# Designing a minibinder against a Mucor VOC domain-containing protein

A phenylalanine sits in a loop just beyond a helix rich in charged residues, a large nonpolar ring in largely polar company. It belongs to the target, a VOC domain-containing protein from Mucor, and the sequence used here may represent a single domain of that protein.

Target sequence: MFKPTIESIDHIVVAVSDIEKSAEWYHTMLGMTIQRFKTPSAPNQDRIALGFGQQKINLHQRDIEVFPVCKKPALEGTADFCLISKQPVEDFLRHWKEHFCELAVETPVKRTGAQGQLLSAYVYDLDGNLVEVSNYVE

The starting design is a helical minibinder of 80 residues.

Starting sequence: QLASLADVLSSSELRRFRRAARRARDGTAAERRAVVRRFRRALRRAERRSGQPVDLRSAVKLFAKYAKYVSPGWTDEDFQ

Here is the predicted structure of the unmutated complex.
């Protein structure tokens, strides 16, 4: 009998208004690697993914030519995800303030994560997507 | 030693200039330059308030980078 198992998340999709501006933002604010590519099915449409660790985020503008798609159109500002860093989240907050980012919460907050307790910092990206960066606390 | 931008401007001041950069997206060059002048004055006040020198050039570059993120109307000439 088949018993399904999943290893990990490989990637997620984040909806943005401008993939070039958002790629630079994610690179500057989170240190992600900008990965540019094209697909055979849409060779005239540039694609961007953001690499970090063993995962990536694919950036999608509304006019992206892909299949399959969600049943509802992707909307900017609807993503909400948590990233783990070993760097102190206070350093992320200082960095974001220096770059005039909109903080969702001004100070770190405690949260429950998949592996235990988190200390979390929250920032909005250029399109209002909610980005959480967290340290596991002992 | 030079103070960090985040250490010398309050959250309220940072929010004010974020909003000013966004509102200037369809404004005139004079309006954008007025925002930059106000930002420089705020930095000089923060320098006096803190007693620590502020790297004005670096702080203006950070603001310019943000302004260009949020508004296509901002140009390098606005920060001269």
């Amino acid at each position: 009998m088949f018993k399904p198992t999943i290893e990990s998340i490989d990637h997620i999709v984040v909806a943005v208004s401008d993939i070039e501006k958002s790629a630079e933002w994610y690179h500057t604010m989170l240190g992600m690697t900008i990965q540019r590519f094209k697909t055979p099915s849409a060779p005239n449409q540039d694609r961007i993914a953001l690499g970090f660790g063993q995962q990536k985020i694919n950036l999608h503008q509304r006019d992206i030519e892909v299949f399959p798609v969600c049943k509802k159109p992707a909307l900017e500002g609807t993503a909400d995800f948590c990233l783990i860093s070993k760097q102190p989240v206070e350093d992320f907050l200082r960095h974001w303030k220096e770059h005039f980012c909109e903080l969702a919460v001004e100070t770190p907050v405690k949260r429950t994560g998949a592996q235990g307790q988190l200390l979390s910092a929250y920032v909005y990206d250029l399109d209002g997507n909610l980005v959480e960066v967290s340290n596991y606390v002992e | 030693q030079l103070a960090s931008l985040a250490d010398v401007l309050s959250s309220s001041e940072l929010r004010r200039f974020r909003r000013a950069a966004r509102r200037a997206r369809d404004g005139t060059a004079a309006e954008r330059r007025a925002v930059v002048r106000r930002f420089r004055r705020a930095l000089r006040r923060a320098e006096r308030r803190s007693g620590q020198p502020v790297d004005l050039r670096s702080a203006v570059k950070l603001f310019a980078k943000y302004a260009k993120y949020v508004s296509p109307g901002w140009t390098d000439e606005d920060f001269q």

All structures and binding effects described here, however plausible, are computed predictions rather than measurements. Each variant is made from the best design so far, called the reference, and compared with it. Mutations are always in the binder.

## The N-terminal loop and helices 1 and 3

The first variant combines L2→N in the N-terminal loop with L62→Q in helix 3, and it scores about level with the starting design. Both mutations trade a leucine for a polar amide. Neither design can be placed on the target with confidence, so there are no reliable contacts to compare. The starting design remains the reference.

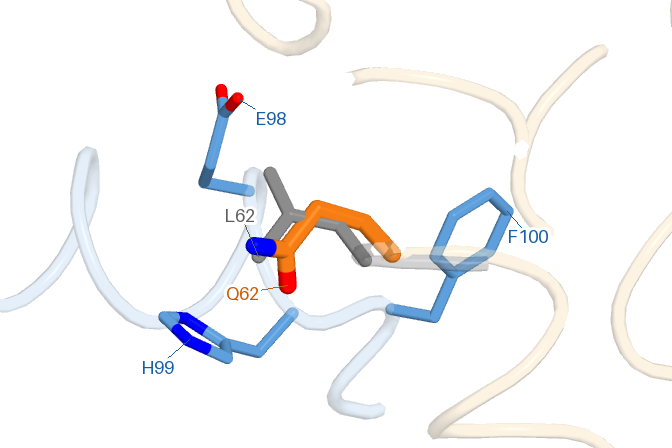
L62→Q near target E98, H99 and F100, with the old side chain in gray, the new one in orange and target residues in blue. Throughout, dashed lines are the polar contacts of just the one model drawn; the description keeps to bonds found in a majority of the models.

Pairing R18→D in helix 1 with Y69→M in helix 3 is predicted to be harmful. One mutation reverses a charge and the other removes an aromatic ring, but the binder's placement is still uncertain and neither can be singled out.

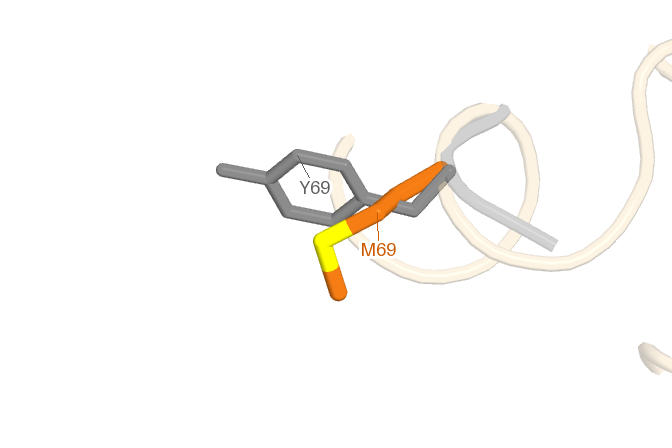
Y69→M, with the old binder laid onto the new pose and no target residue close enough to draw.

R18→Y, made alone, scores below the reference. An aromatic ring is evidently no useful replacement for this arginine, although without a dependable pose the contacts cannot say why.

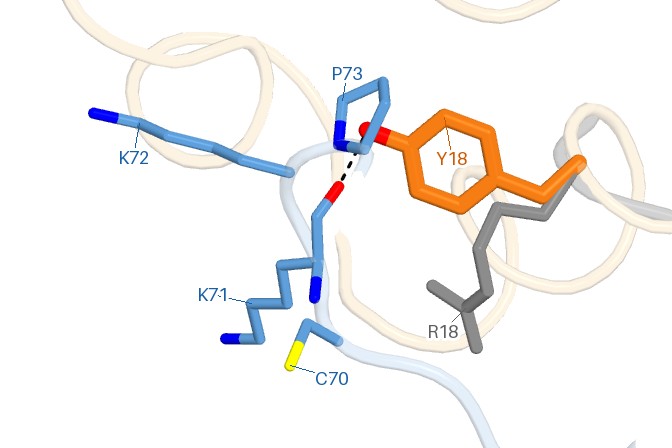
R18→Y near target C70, K71, K72 and P73, with the old binder laid onto the new pose.

With A6→V in the N-terminal loop and F63→Y in helix 3, predicted affinity is higher. The binder now takes a defined position: V6 rests against target R94, K97 and E98, and Y63 meets the target's loop phenylalanine, F100. Charged side chains have nonpolar stems, which a valine may cover better than an alanine, while tyrosine keeps an aromatic ring and adds a polar tip. Either mutation could be responsible, and both are carried forward in the new reference.

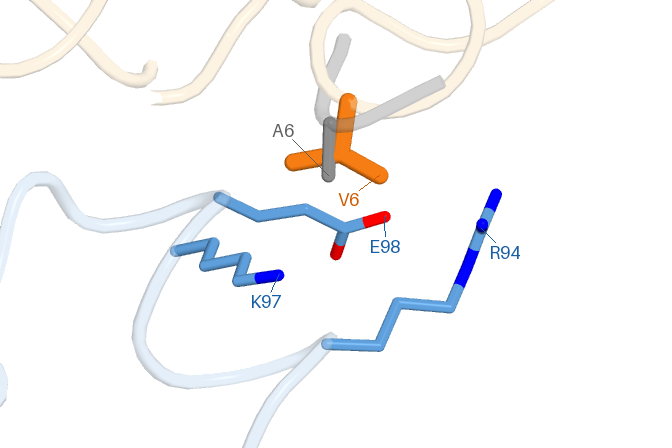
A6→V beside target R94, K97 and E98.

## Around the target's F100 loop

Y66→F in helix 3 is predicted to stabilize the complex. The ring lies against target F100 both before and after, so the difference comes down to a hydroxyl group. One reasonable inference is that this group is costly to bury here. F66 joins the reference.

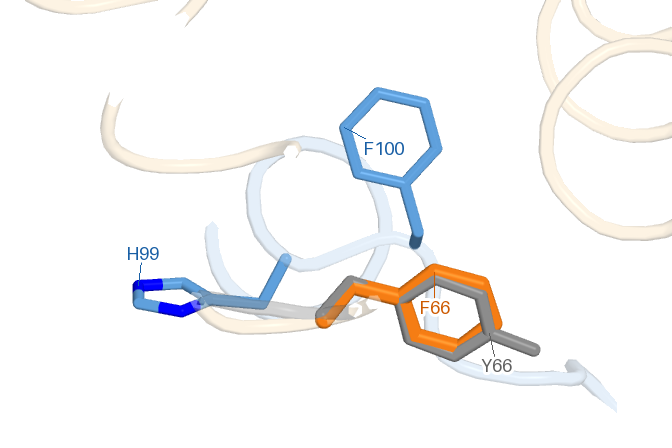
Y66→F beside target H99 and F100.

The next variant carries F39→K in helix 2 and K65→Q in helix 3, and it scores far below the reference. Beforehand, binder F39 touches target F100, while binder K65 forms a salt bridge with target E24 and a hydrogen bond to T28. Afterward the binder has no reliable placement. Putting a charge beside F100 and removing the charge facing E24 are both plausible causes.

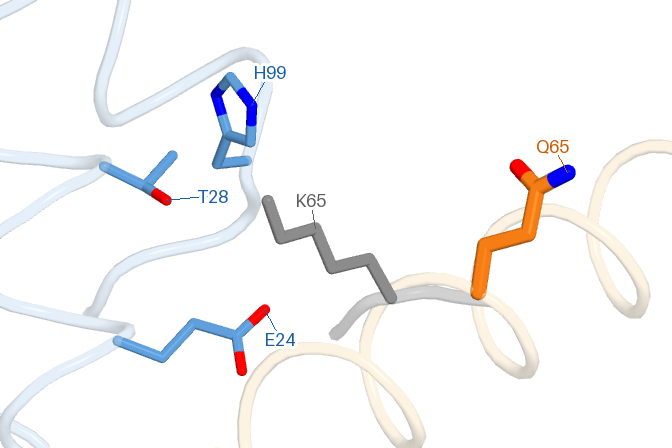
K65→Q near target E24, T28 and H99.

R18→P in helix 1 lowers predicted affinity. The arginine lies against target E102, whereas the proline contacts F100. Elsewhere, binder S11 loses its hydrogen bond to target E106, and binder L14 loses contact with F100. Proline lacks the backbone hydrogen that helical bonding needs, so a distorted helix 1 may account for these losses.

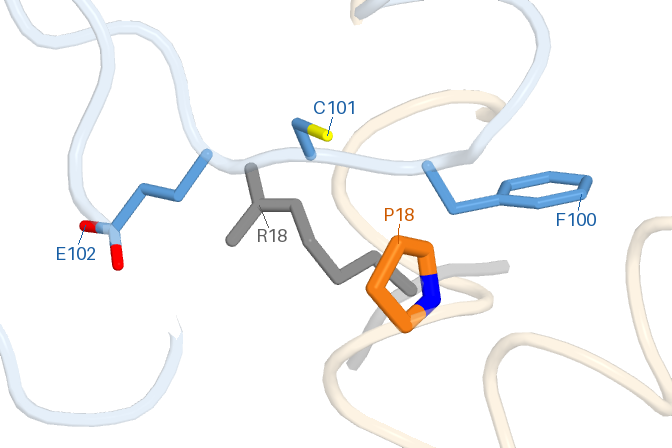
R18→P beside target F100, C101 and E102.

Together, V6→L in the N-terminal loop and Y63→N in helix 3 are predicted to destabilize the complex greatly. The valine's fit against target R94, K97 and E98 and the tyrosine's contact with F100 give way to an uncertain pose. Leucine may be too long for its place, or asparagine too small and polar to stand in for a ring. The pair does not distinguish these explanations.

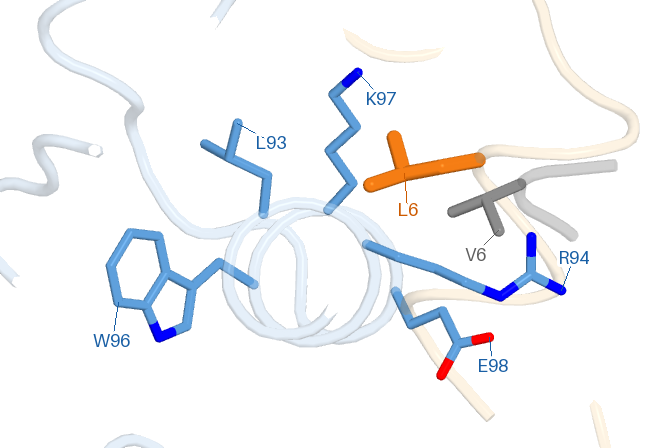
V6→L near target R94, K97 and E98, with the variant laid onto the earlier design's pose.

F39→M in helix 2 is inferior by the score. Where phenylalanine sits against target F100, methionine only grazes it. This single mutation suggests that nonpolar character is not enough at position 39, and that a broad, rigid ring suits it better than a flexible chain.

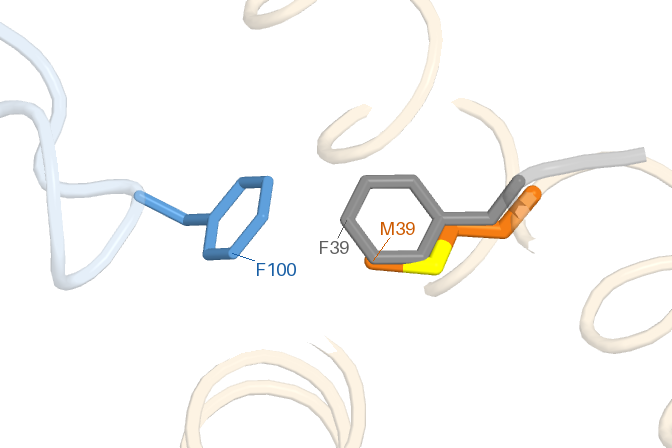
F39→M beside target F100.

## The periphery and the target's E106

S58→N in helix 3 scores above the reference. Neither serine nor asparagine makes a lasting contact with the target, so the contacts leave this gain unexplained. N58 is carried forward along with V6, Y63 and F66.

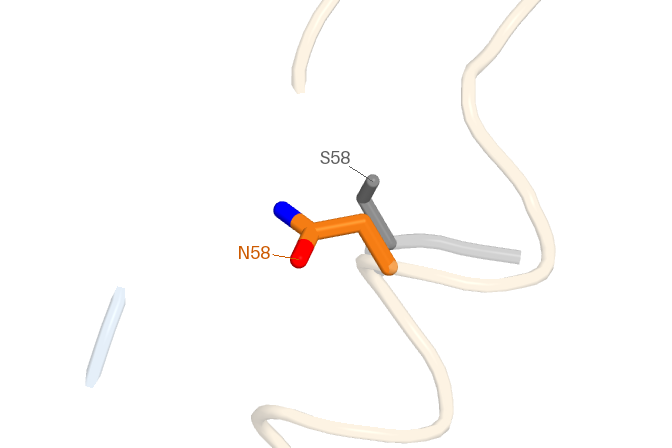
S58→N, with no target residue close enough to draw.

With R15→L in helix 1, predicted affinity is lower. The arginine forms a salt bridge with target E106, while the leucine finds no consistent partner. The bridge between binder R22 and target E102 also disappears. This acidic stretch of the target appears to favor positive charge on the facing helix.

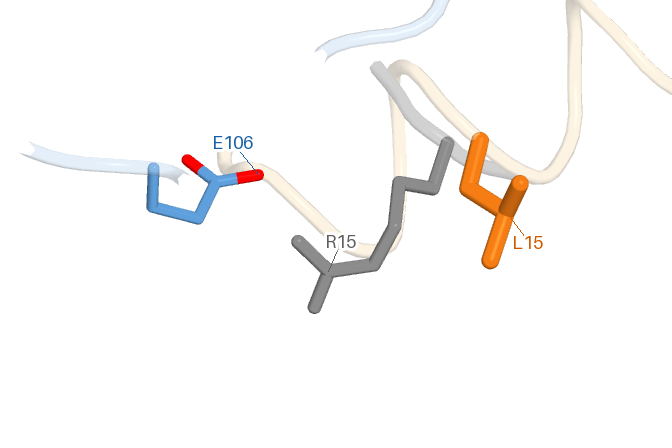
R15→L near target E106.

## Helix 2 and the end of helix 3

Combining F39→Y in helix 2 with Y69→L in helix 3 is predicted to be harmless but brings no clear gain, so the reference stays. Y39 keeps the contact with target F100. Binder Y69 hydrogen-bonds to target E24 and lies against W25 and L126; leucine cannot make that bond but nestles among K21, E24, W25 and L126. The variant also loses the hydrogen bond from binder S4 to target E98 and the salt bridges from binder R15 and R22 to target E106 and E102. Polar contacts can thus vanish without a net penalty, perhaps because packing compensates.

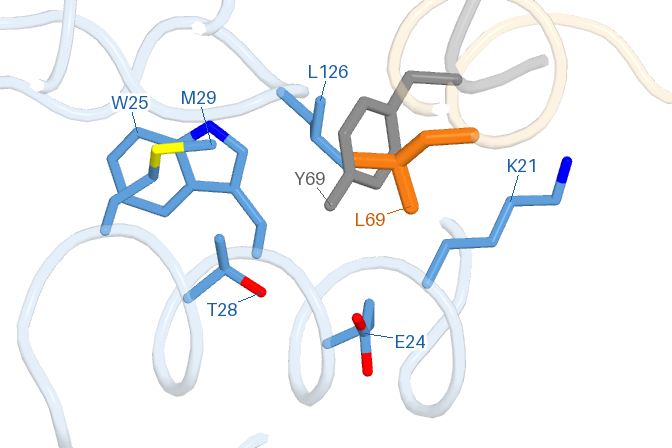
Y69→L among target K21, E24, W25, T28, M29 and L126.

F39→Y alone leaves predicted affinity about the same and is not retained. Tyrosine meets target F100 much as phenylalanine does. Set beside the methionine result, this suggests that the ring matters and the hydroxyl is simply tolerated.

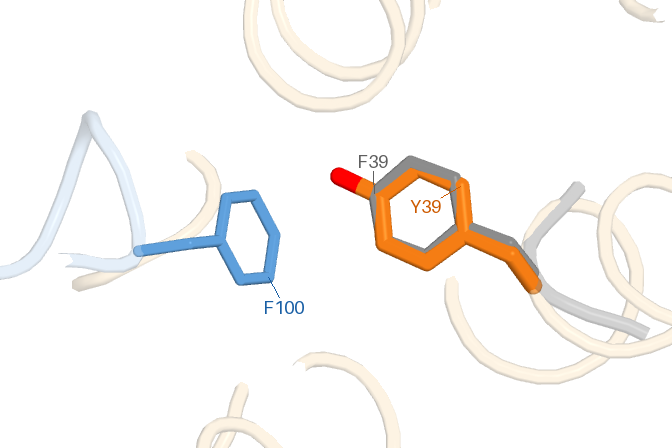
F39→Y beside target F100.

When F39→Y is joined by K68→R in helix 3, the variant is superior by the score. Y39 again lies against target F100, and R68, like the lysine before it, only brushes target K21. Binder S71 gains a hydrogen bond to K21, while binder R22 loses its salt bridge to target E102 and binder Y69 its hydrogen bond to target E24. Since F39→Y alone is neutral, the gain probably comes from K68→R or from the combination, possibly through a small shift at the end of helix 3. Both mutations enter the reference.

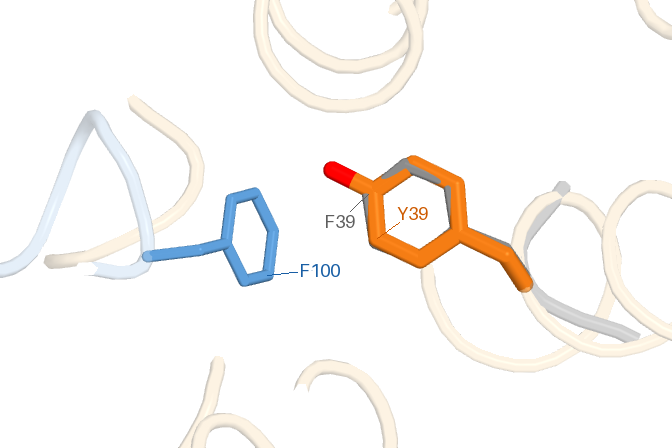
F39→Y, made here together with K68→R, beside target F100.

## The flanks of the interface

V6→F in the N-terminal loop with Y69→R in helix 3 gives a far lower predicted affinity. In the reference, V6 fits against target R94, K97 and E98, and Y69 against target E24, W25 and L126. The variant can no longer be positioned reliably. Phenylalanine may crowd the valine's site, and arginine may be a poor partner for the nonpolar W25 and L126, but the effects cannot be separated.

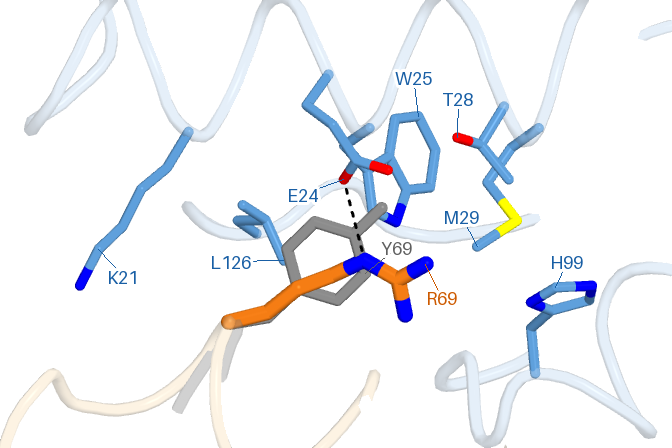
Y69→R near target K21, E24, W25 and L126.

L5→W in the N-terminal loop with L14→K in helix 1 is predicted to be very harmful. Both leucines touch target F100, and L14 also touches K97. The tryptophan keeps contact with F100, leans on target E98 and hydrogen-bonds to its backbone, but the lysine makes no lasting contact. Binder V6 also parts from target R94, and binder S11 and R15 lose their polar links to target E106. The tryptophan's new contacts seem to be outweighed by a wider loosening, which either mutation could cause.

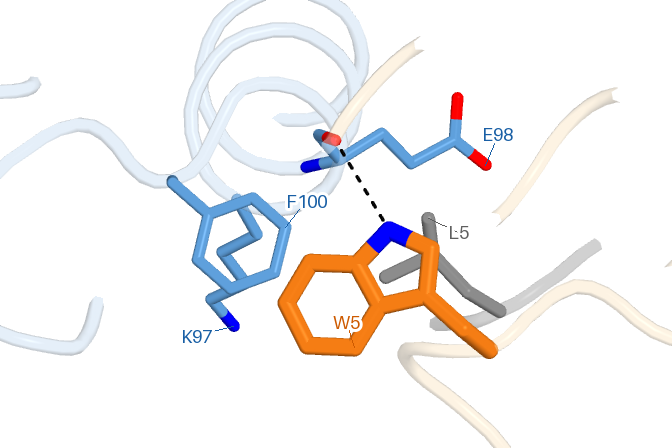
L5→W beside target K97, E98 and F100.

## The whole interface

The best design carries A6→V, F39→Y, S58→N, F63→Y, Y66→F and K68→R. It scores far above the starting design, and its interface is predicted with confidence.

Final sequence: QLASLVDVLSSSELRRFRRAARRARDGTAAERRAVVRRYRRALRRAERRSGQPVDLRNAVKLYAKFARYVSPGWTDEDFQ

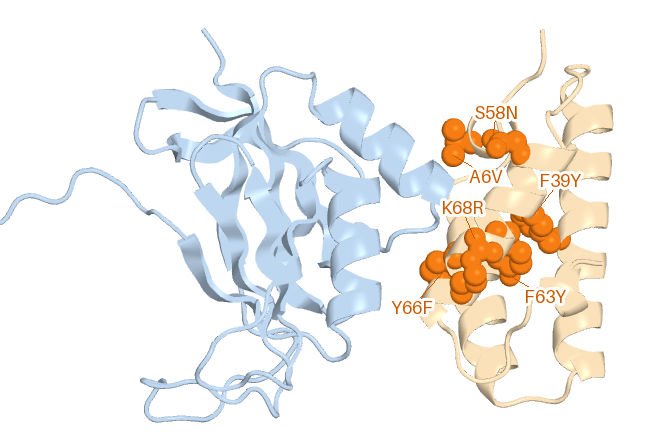
The final complex, with the target in pale blue, the binder in pale orange and side chains that differ from the start as orange spheres.

The predictions favor a binder that surrounds target F100 with nonpolar side chains: leucines at positions 5 and 14, and aromatic rings at 39, 63 and 66. Phenylalanine is preferred to tyrosine at 66, whereas either serves at 39. Alongside this cluster, a compact valine at 6 fits against target R94, K97 and E98, and binder L62 covers target E98 and H99. Position 69 accepts tyrosine, and apparently leucine, against target W25 and L126.

Around these contacts, the favored design matches the target's polar groups. Binder D7 pairs with target R94, S4 with E98, S11 and R15 with E106, and S71 with K21, while binder R18 lies against target E102. Asparagine at 58 and arginine at 68, the latter tested only with Y39, are also favored despite little or no direct contact.

The predictions argue against proline at 18, leucine at 15 and methionine at 39. On the less certain evidence of paired mutations, they also disfavor a larger side chain at 6, loss of the ring at 63, and positive charge at the packing positions 14, 39 and 69.